The surface in question was a short helix, a β-strand and the loop joining them, on an Lrp/AsnC family transcriptional regulator from Alphaproteobacteria. The binder was a nanobody. All structures and binding outcomes here were computed by a model, and none was measured.

Target sequence: MALVFVQFRCTPGQTYDVANAIWDREVVSELYSTSGDYDLIAKVYIPEDQDVGHYLSSRLFDIPGIQRTLTTMTFKAF

Starting nanobody: QVQLQESGGGLVQAGGSLRLSCAASGFTGIIVVVGWYRQAPGKEREFVAAIFSSGTIKYADSVKGRFTISRDNAKNTVYLQMNSLKPEDTAVYYCAALELKDGLLSRYWGQGTQVTVSS

A model of the two together, with the target as the first chain:
Amino acid sequence: MALVFVQFRCTPGQTYDVANAIWDREVVSELYSTSGDYDLIAKVYIPEDQDVGHYLSSRLFDIPGIQRTLTTMTFKAF
Amino acid sequence: QVQLQESGGGLVQAGGSLRLSCAASGFTGIIVVVGWYRQAPGKEREFVAAIFSSGTIKYADSVKGRFTISRDNAKNTVYLQMNSLKPEDTAVYYCAALELKDGLLSRYWGQGTQVTVSS
Repeated sequence: MALVFVQFRCTPGQTYDVANAIWDREVVSELYSTSGDYDLIAKVYIPEDQDVGHYLSSRLFDIPGIQRTLTTMTFKAF
Repeated sequence: QVQLQESGGGLVQAGGSLRLSCAASGFTGIIVVVGWYRQAPGKEREFVAAIFSSGTIKYADSVKGRFTISRDNAKNTVYLQMNSLKPEDTAVYYCAALELKDGLLSRYWGQGTQVTVSS
């Protein structure tokens, strides 16, 4: 499993609805609301044989309140 | 200047058919999925169908067996063939796409095309 962090920018006023939808898909291991330019951050484990972009888009496209995501890849835990 | 341009909407009698088109241009990243949403008056926008760059296709339960999504990669165009139309299918239909660029997935919407199904 590869670990990535995904930040979500949501349609104003829809952040909690989006968070519930993301959680219900069982895509994320942890999900938090955040301050700043993004509204949510998630910890996501992805099978190493899968394309990260396809994995995320296939599981999130049907949630209309997600305007944008930013995925941060990880390499090494300390 | 990302653009998604829908066409093919109109007025049709129940039981009839329409074919919607969504032409995509101005993308500099990878288009990972293109699909359709619809919005009836007074209701929230709902998912209809999507086709992924992998070739995977998904439909909402309400349209399975009646609607078919397809893609012409040479024209950067996605089609929605709508058969056995019902008055409940009346809505503005929006094309939507996700673009992947430098770790960003961004959603883009078209302007919408009206579909009206009379009984």

Residues are numbered sequentially along each chain, without an antibody numbering scheme. Each round made substitutions in the parent sequence, meaning the best nanobody so far, and was judged against it. The starting design could not be placed reliably on the target.

Round 1 made Ser106→Trp in CDR3, where the serine had no assignable partner. The predicted interface rated below that of the parent sequence. The placement stayed uncertain, so any trouble accommodating the large indole was conjecture.

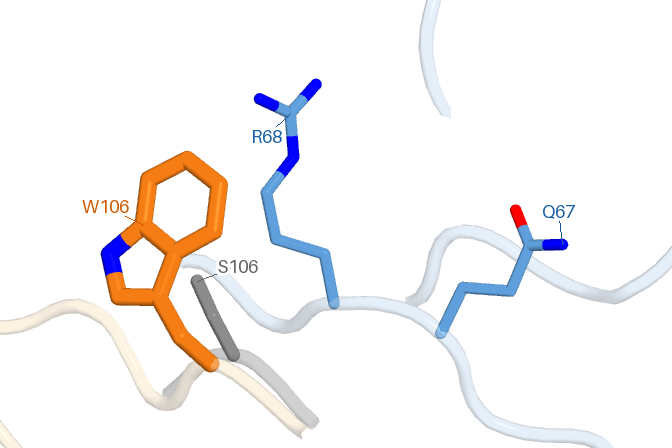
Ser106→Trp, with the old side chain in gray, the new one in orange, and target Gln67 and Arg68 in blue. Here and below, any dashes link polar atoms that lie close in one sampled model; the discussion ignores those that don't recur across predictions.

Round 2 combined Ile31→Thr in CDR1 with Leu105→Phe and Ser106→Thr in CDR3, all at positions without known contacts. Together they weakened predicted binding. No dependable complex emerged, and the three effects could not be separated.

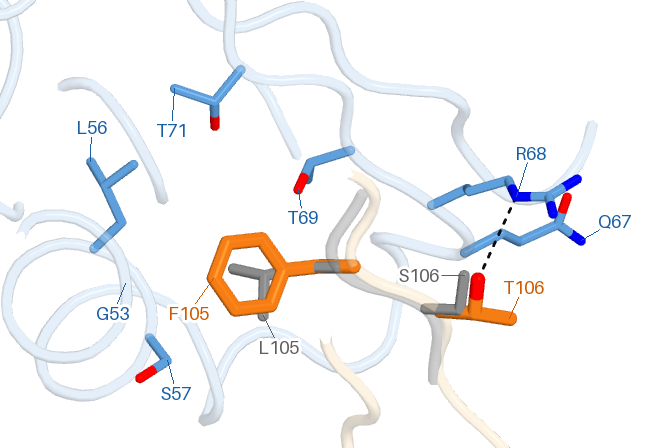
Leu105→Phe and Ser106→Thr, with target Gly53, Leu56, Ser57, Gln67, Arg68, Thr69 and Thr71.

Round 3 brought Phe52→Asn in CDR2 together with Ala96→Ile and Arg107→Met in CDR3. Carrying these, the nanobody was predicted to be a weaker binder than the parent sequence. It had lost a ring and a charge and gained bulk at position 96, with no trustworthy structure to show which mattered.

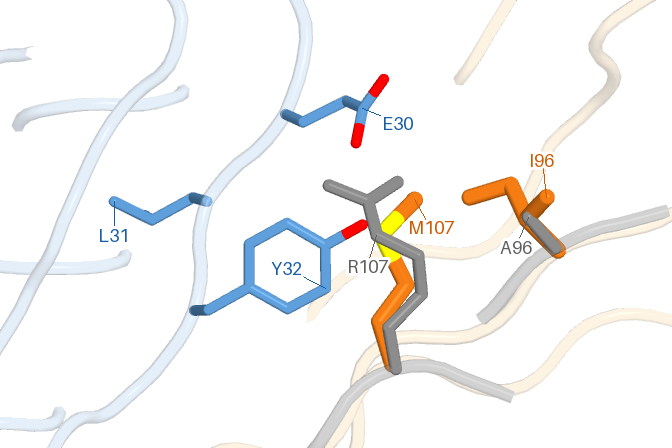
Arg107→Met and Ala96→Ile, with the parent overlaid on the new pose and target Glu30, Leu31 and Tyr32 drawn.

Round 4 tried Val32→Phe, exchanging a small branched CDR1 residue of unknown contacts for an aromatic one. The modelled interface came out worse. The position may prefer a compact side chain, though the binding geometry remained unresolved.

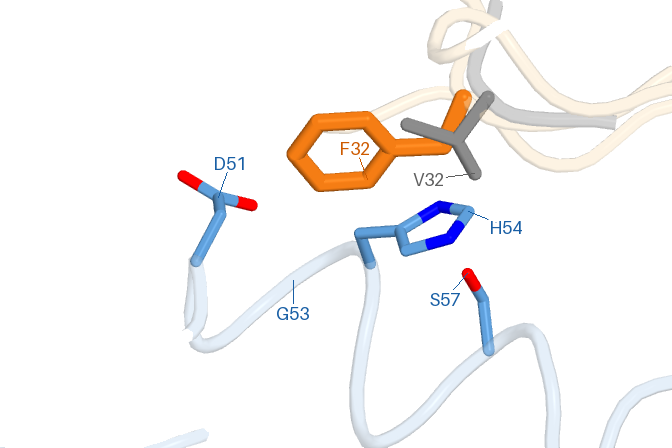
Val32→Phe, with target Asp51, Gly53, His54 and Ser57.

Round 5 made Arg107→Lys in CDR3, the arginine's partners being undefined. This made predicted binding weaker. Lysine keeps the charge, so the result suggested a role for the guanidinium group, which can donate hydrogen bonds to several acceptors in one plane.

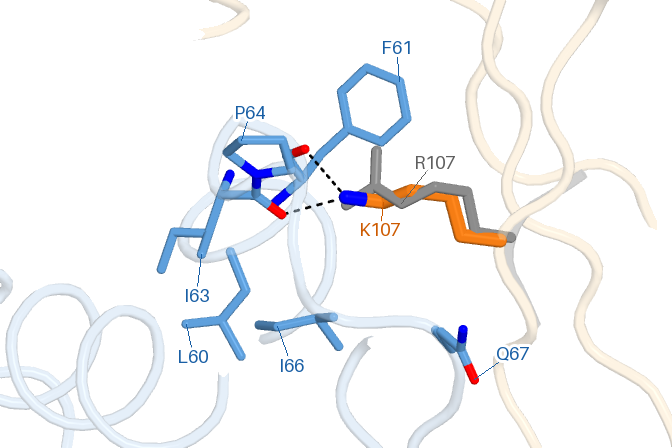
Arg107→Lys, with target Leu60, Phe61, Ile63, Pro64, Ile66 and Gln67.

Round 6 changed CDR3 at three places: Ala96→Phe, Leu98→Val and Arg107→Gln. The variant was expected to bind less well than the parent sequence. It found no convincing orientation, and either the redistributed hydrophobic bulk or the missing arginine could have been responsible.

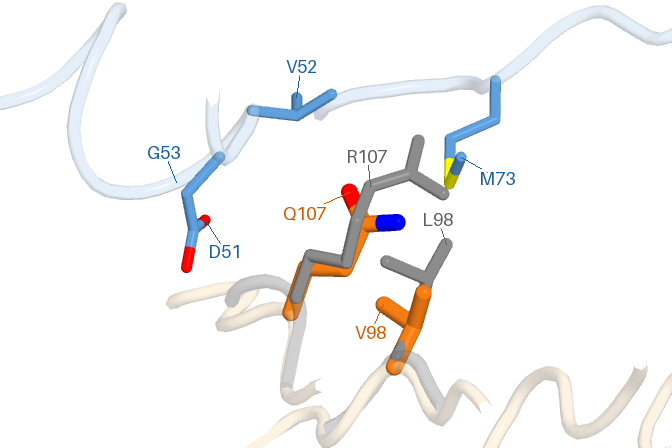
Arg107→Gln and Leu98→Val, with the parent overlaid on the new pose and target Asp51, Val52, Gly53 and Met73 drawn.

Round 7 reversed a CDR3 charge with Arg107→Glu. The computed interface was poorer than the parent's. There were no reliable contacts to interpret, but charge alone seemed an incomplete explanation, since lysine had also lost ground.

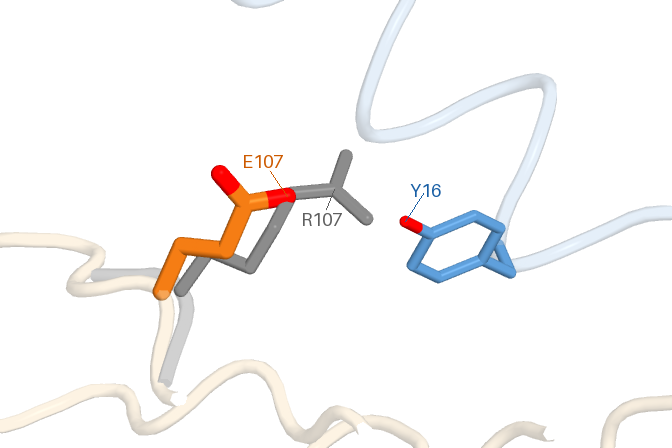
Arg107→Glu, with the parent overlaid on the new pose and target Tyr16 drawn.

Round 8 took Phe52→Asn by itself, putting a small amide in place of the CDR2 ring. The substitution reduced predicted binding. A loss of hydrophobic surface was a plausible cause, although the complex was too uncertain to confirm it.

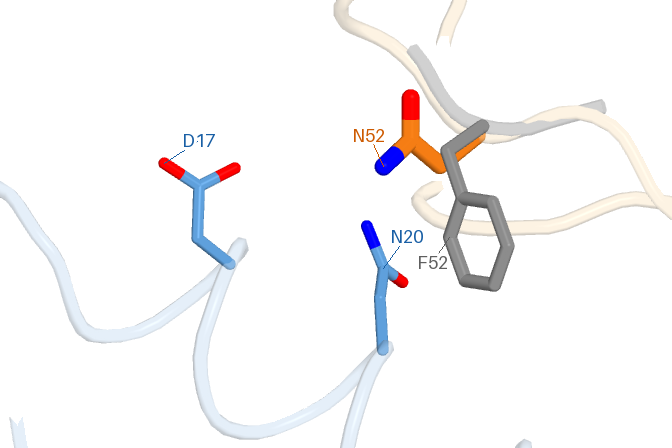
Phe52→Asn, with the parent overlaid on the new pose and target Asp17 and Asn20 drawn.

Round 9 isolated Arg107→Met, which kept a long, flexible side chain without the charged tip. With methionine, the nanobody was modelled as a weaker binder. It still lacked a settled placement, and length alone apparently could not stand in for arginine.

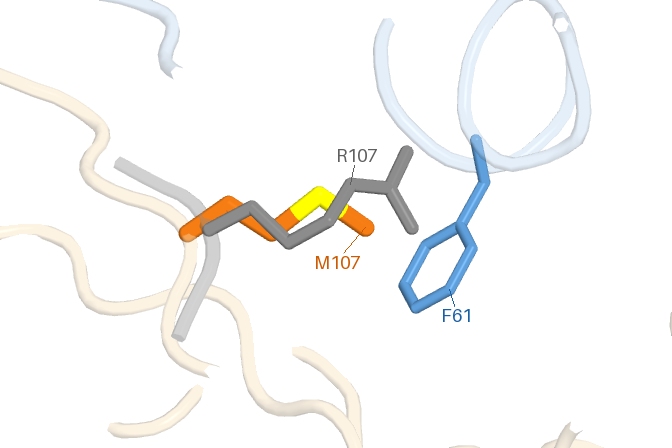
Arg107→Met, with the parent overlaid on the new pose and target Phe61 drawn.

Round 10 joined Phe52→Ile in CDR2 to Leu98→Arg and Arg107→Lys in CDR3. The predicted interface fell below that of the parent sequence, with no interpretable contacts. Lysine had already been unfavorable alone, so little could be concluded about the other two.

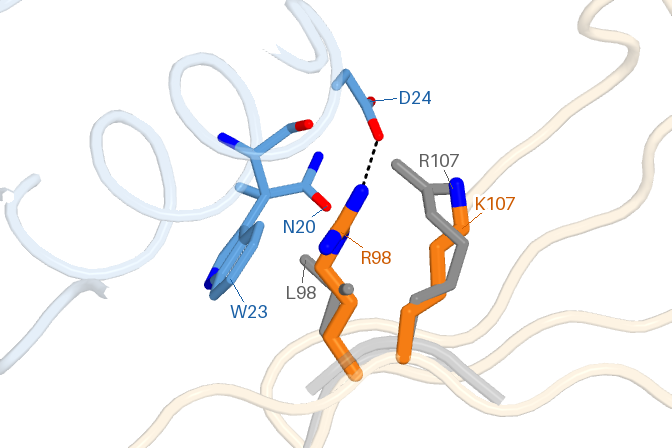
Arg107→Lys and Leu98→Arg, with the parent overlaid on the new pose and target Asn20, Trp23 and Asp24 drawn.

Round 11 made Arg107→Phe, trading the flat guanidinium for a flat, nonpolar ring. This weakened computed binding, and the starting design remained the parent sequence. The geometry was again uncertain, but the losses with lysine, glutamate, methionine and phenylalanine all fitted a need for arginine's particular hydrogen bonding.

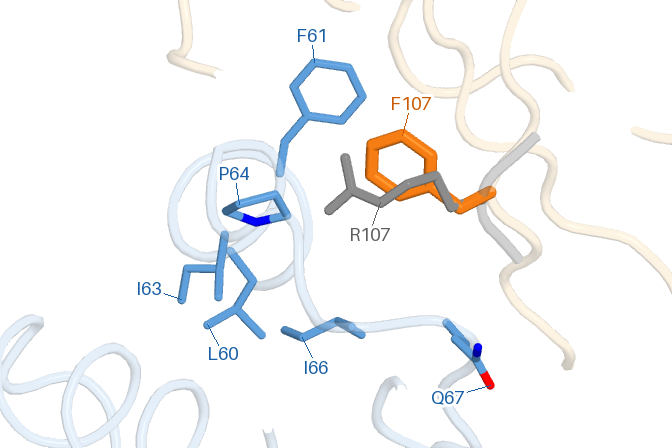
Arg107→Phe, with target Leu60, Phe61, Ile63, Pro64, Ile66 and Gln67.

Round 12 made Ser54→Tyr in CDR2, where no partner could be assigned to the serine. Carrying tyrosine, the nanobody was predicted to be a stronger binder, and it became the parent sequence. The complex was now well enough defined to read: the tyrosine lay against His54 of the target helix and hydrogen-bonded to its backbone. A ring tipped with a hydroxyl probably supplied reach and packing surface that serine lacked.

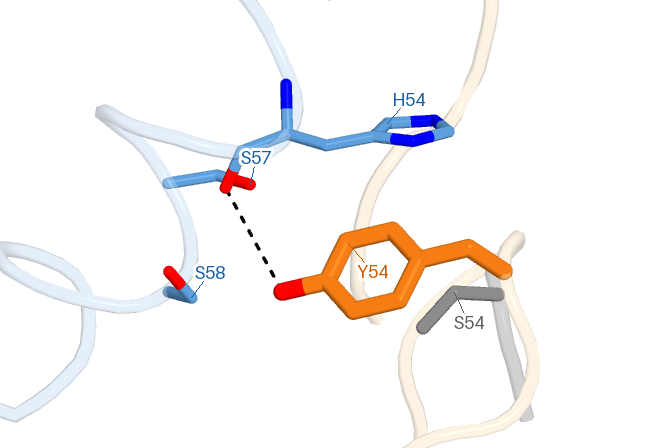
Ser54→Tyr, with target His54, Ser57 and Ser58.

Round 13 made Ser106→Thr in CDR3, where the serine hydrogen-bonded to Arg68 on the target strand. The predicted interface rated above the parent's, and the substitution was carried forward. Threonine kept a hydrogen bond to the same residue, so the contacts did not explain the gain. Its β-branched side chain favors an extended backbone and may have steadied CDR3 alongside the strand. The loss in round 2 thus probably owed more to the accompanying substitutions.

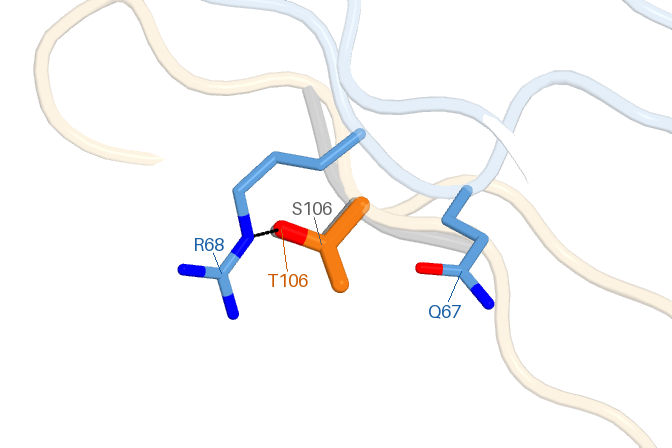
Ser106→Thr, with target Gln67 and Arg68.

Round 14 made Tyr54→Ser in the parent now carrying Thr106. The tyrosine had been resting on target His54 and bonding to its backbone. Returning to serine made predicted binding weaker, so tyrosine stayed. The serine held no lasting contact with the target, while binder Lys58 exchanged a hydrogen bond to the backbone of target Ser58 for a salt bridge with target Asp62. That ion pair apparently did not make up for the missing tyrosine.

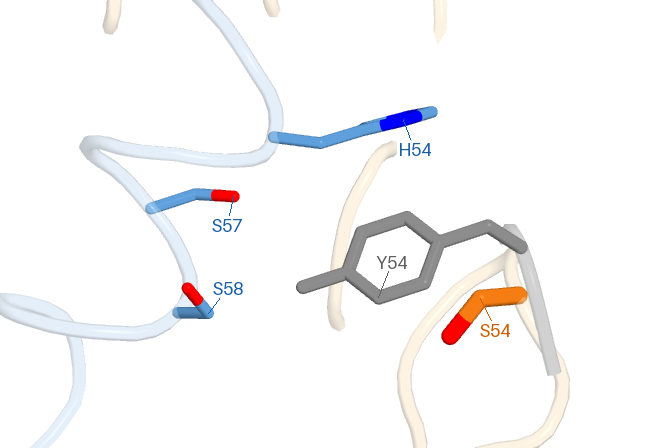
Tyr54→Ser, with target His54, Ser57 and Ser58.

Round 15 tried Phe52→Trp in CDR2, where the phenyl ring lay over Ser57 and Ser58 of the target helix. The variant was expected to bind about as well as the parent sequence, which was retained. The indole kept both contacts, reached target His54 and Phe61, and hydrogen-bonded to Ser57. Binder Tyr54 and Thr56 gained hydrogen bonds to target Asp51 and His54, respectively, and binder Lys58 switched partners as in round 14. The extra contacts brought no clear benefit, perhaps because new polar interactions must repay the cost of displacing water.

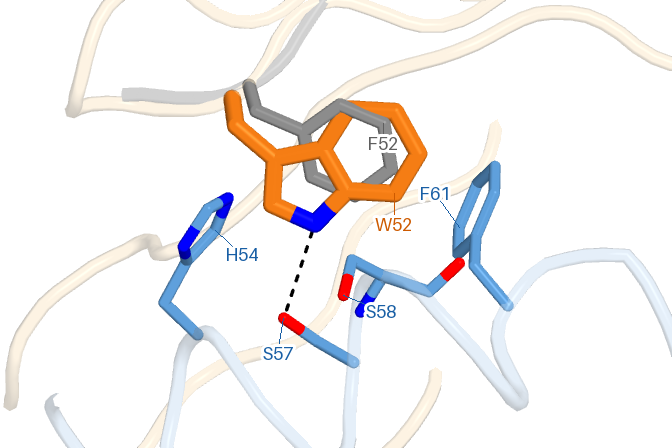
Phe52→Trp, with target His54, Ser57, Ser58 and Phe61.

Round 16 made Leu105→Phe in CDR3. The leucine's side chain touched target Ser57 on the helix, while its backbone hydrogen-bonded to that of target Thr69 on the strand. The computed interface was far worse than the parent's, and leucine was kept. The variant could no longer be placed reliably. A rigid ring may have been too large for the space between helix and strand, disturbing the backbone pairing, and it may have hurt round 2 as well.

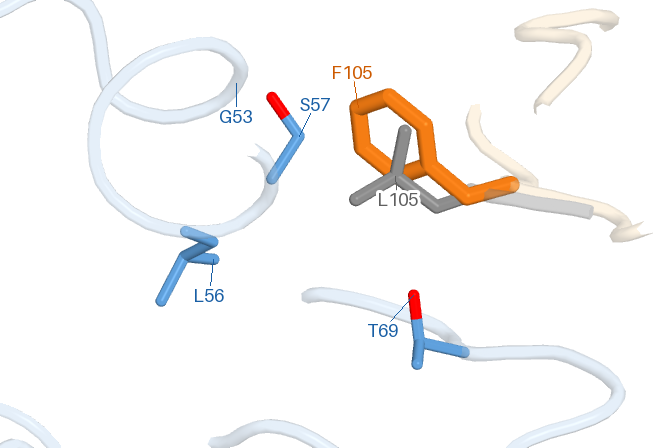
Leu105→Phe, with target Gly53, Leu56, Ser57 and Thr69.

Round 17 combined Ile30→Arg in CDR1 with Leu100→His and Gly103→Asp in CDR3. Ile30 had no persistent target contact, Leu100 only grazed target Gly53, and Gly103 shared a backbone hydrogen bond with target Thr71. Together the substitutions made predicted binding much stronger, and all were kept.

Arg30 formed a salt bridge with target Asp51 and a hydrogen bond to target His54. His100 settled against target Gly53, and Asp103 preserved the backbone bond to Thr71. Nearby, binder Val32 came to rest on target His54 and Ser57, and binder Ser53 hydrogen-bonded to that histidine, while binder Leu105 lost its contact with Ser57. A closer fit around the start of the helix was a likely explanation, but no single substitution could be credited.

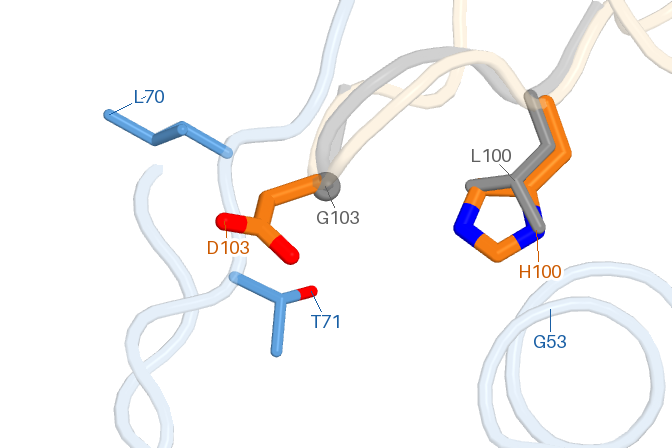
Gly103→Asp and Leu100→His, with target Gly53, Leu70 and Thr71.

That design was the best overall, carrying Ile30→Arg, Ser54→Tyr, Leu100→His, Gly103→Asp and Ser106→Thr. It was predicted to bind far better than the start, through a confidently modelled interface.

Final nanobody: QVQLQESGGGLVQAGGSLRLSCAASGFTGRIVVVGWYRQAPGKEREFVAAIFSYGTIKYADSVKGRFTISRDNAKNTVYLQMNSLKPEDTAVYYCAALEHKDDLLTRYWGQGTQVTVSS

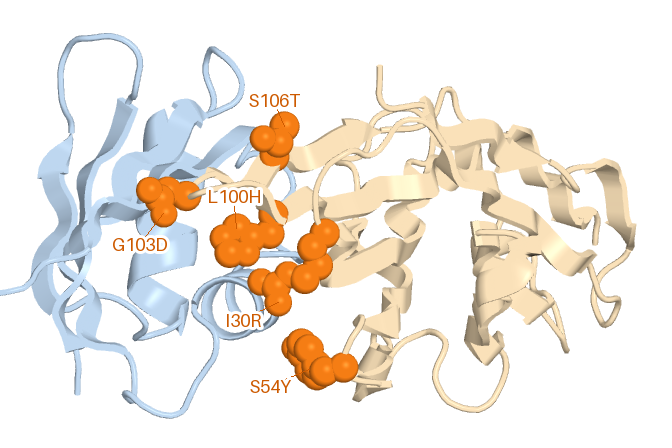
The whole final complex, with the target in pale blue, the binder in pale orange and the side chains that differ from the start as orange spheres.

Along the target strand, the predictions favored a CDR3 able to pair backbone to backbone, with binder Asp103, Leu105 and Arg107 bonding to target Thr71, Thr69 and Gln67, respectively. Binder Leu104 covered target Arg68 and Leu70, Leu105 now lay against target Leu56, and threonine was preferred to serine at position 106. Binder Arg107 also hydrogen-bonded to the backbone of target Phe61, Ile63 and Ile66 in the loop, a plausible reason why no replacement tried had matched it.

Around target Phe61, the favored design offered a hydrophobic pocket made of binder Val33, Tyr37, Phe47, Ala50, Ala96 and Leu98, with framework Tyr37 and Trp109 against target Pro64. None of these was varied alone, so their roles rested on the modelled structure. On the helix, the predictions favored aromatic residues at binder positions 52 and 54 and a compact valine at 32. They also favored Arg30, His100 and Asp103 as a set, which put a positive charge opposite target Asp51.

The substitutions they argued against were bulky aromatics at binder positions 32, 106 and especially 105, small polar residues at 52 or 54, and every tested departure from arginine at 107.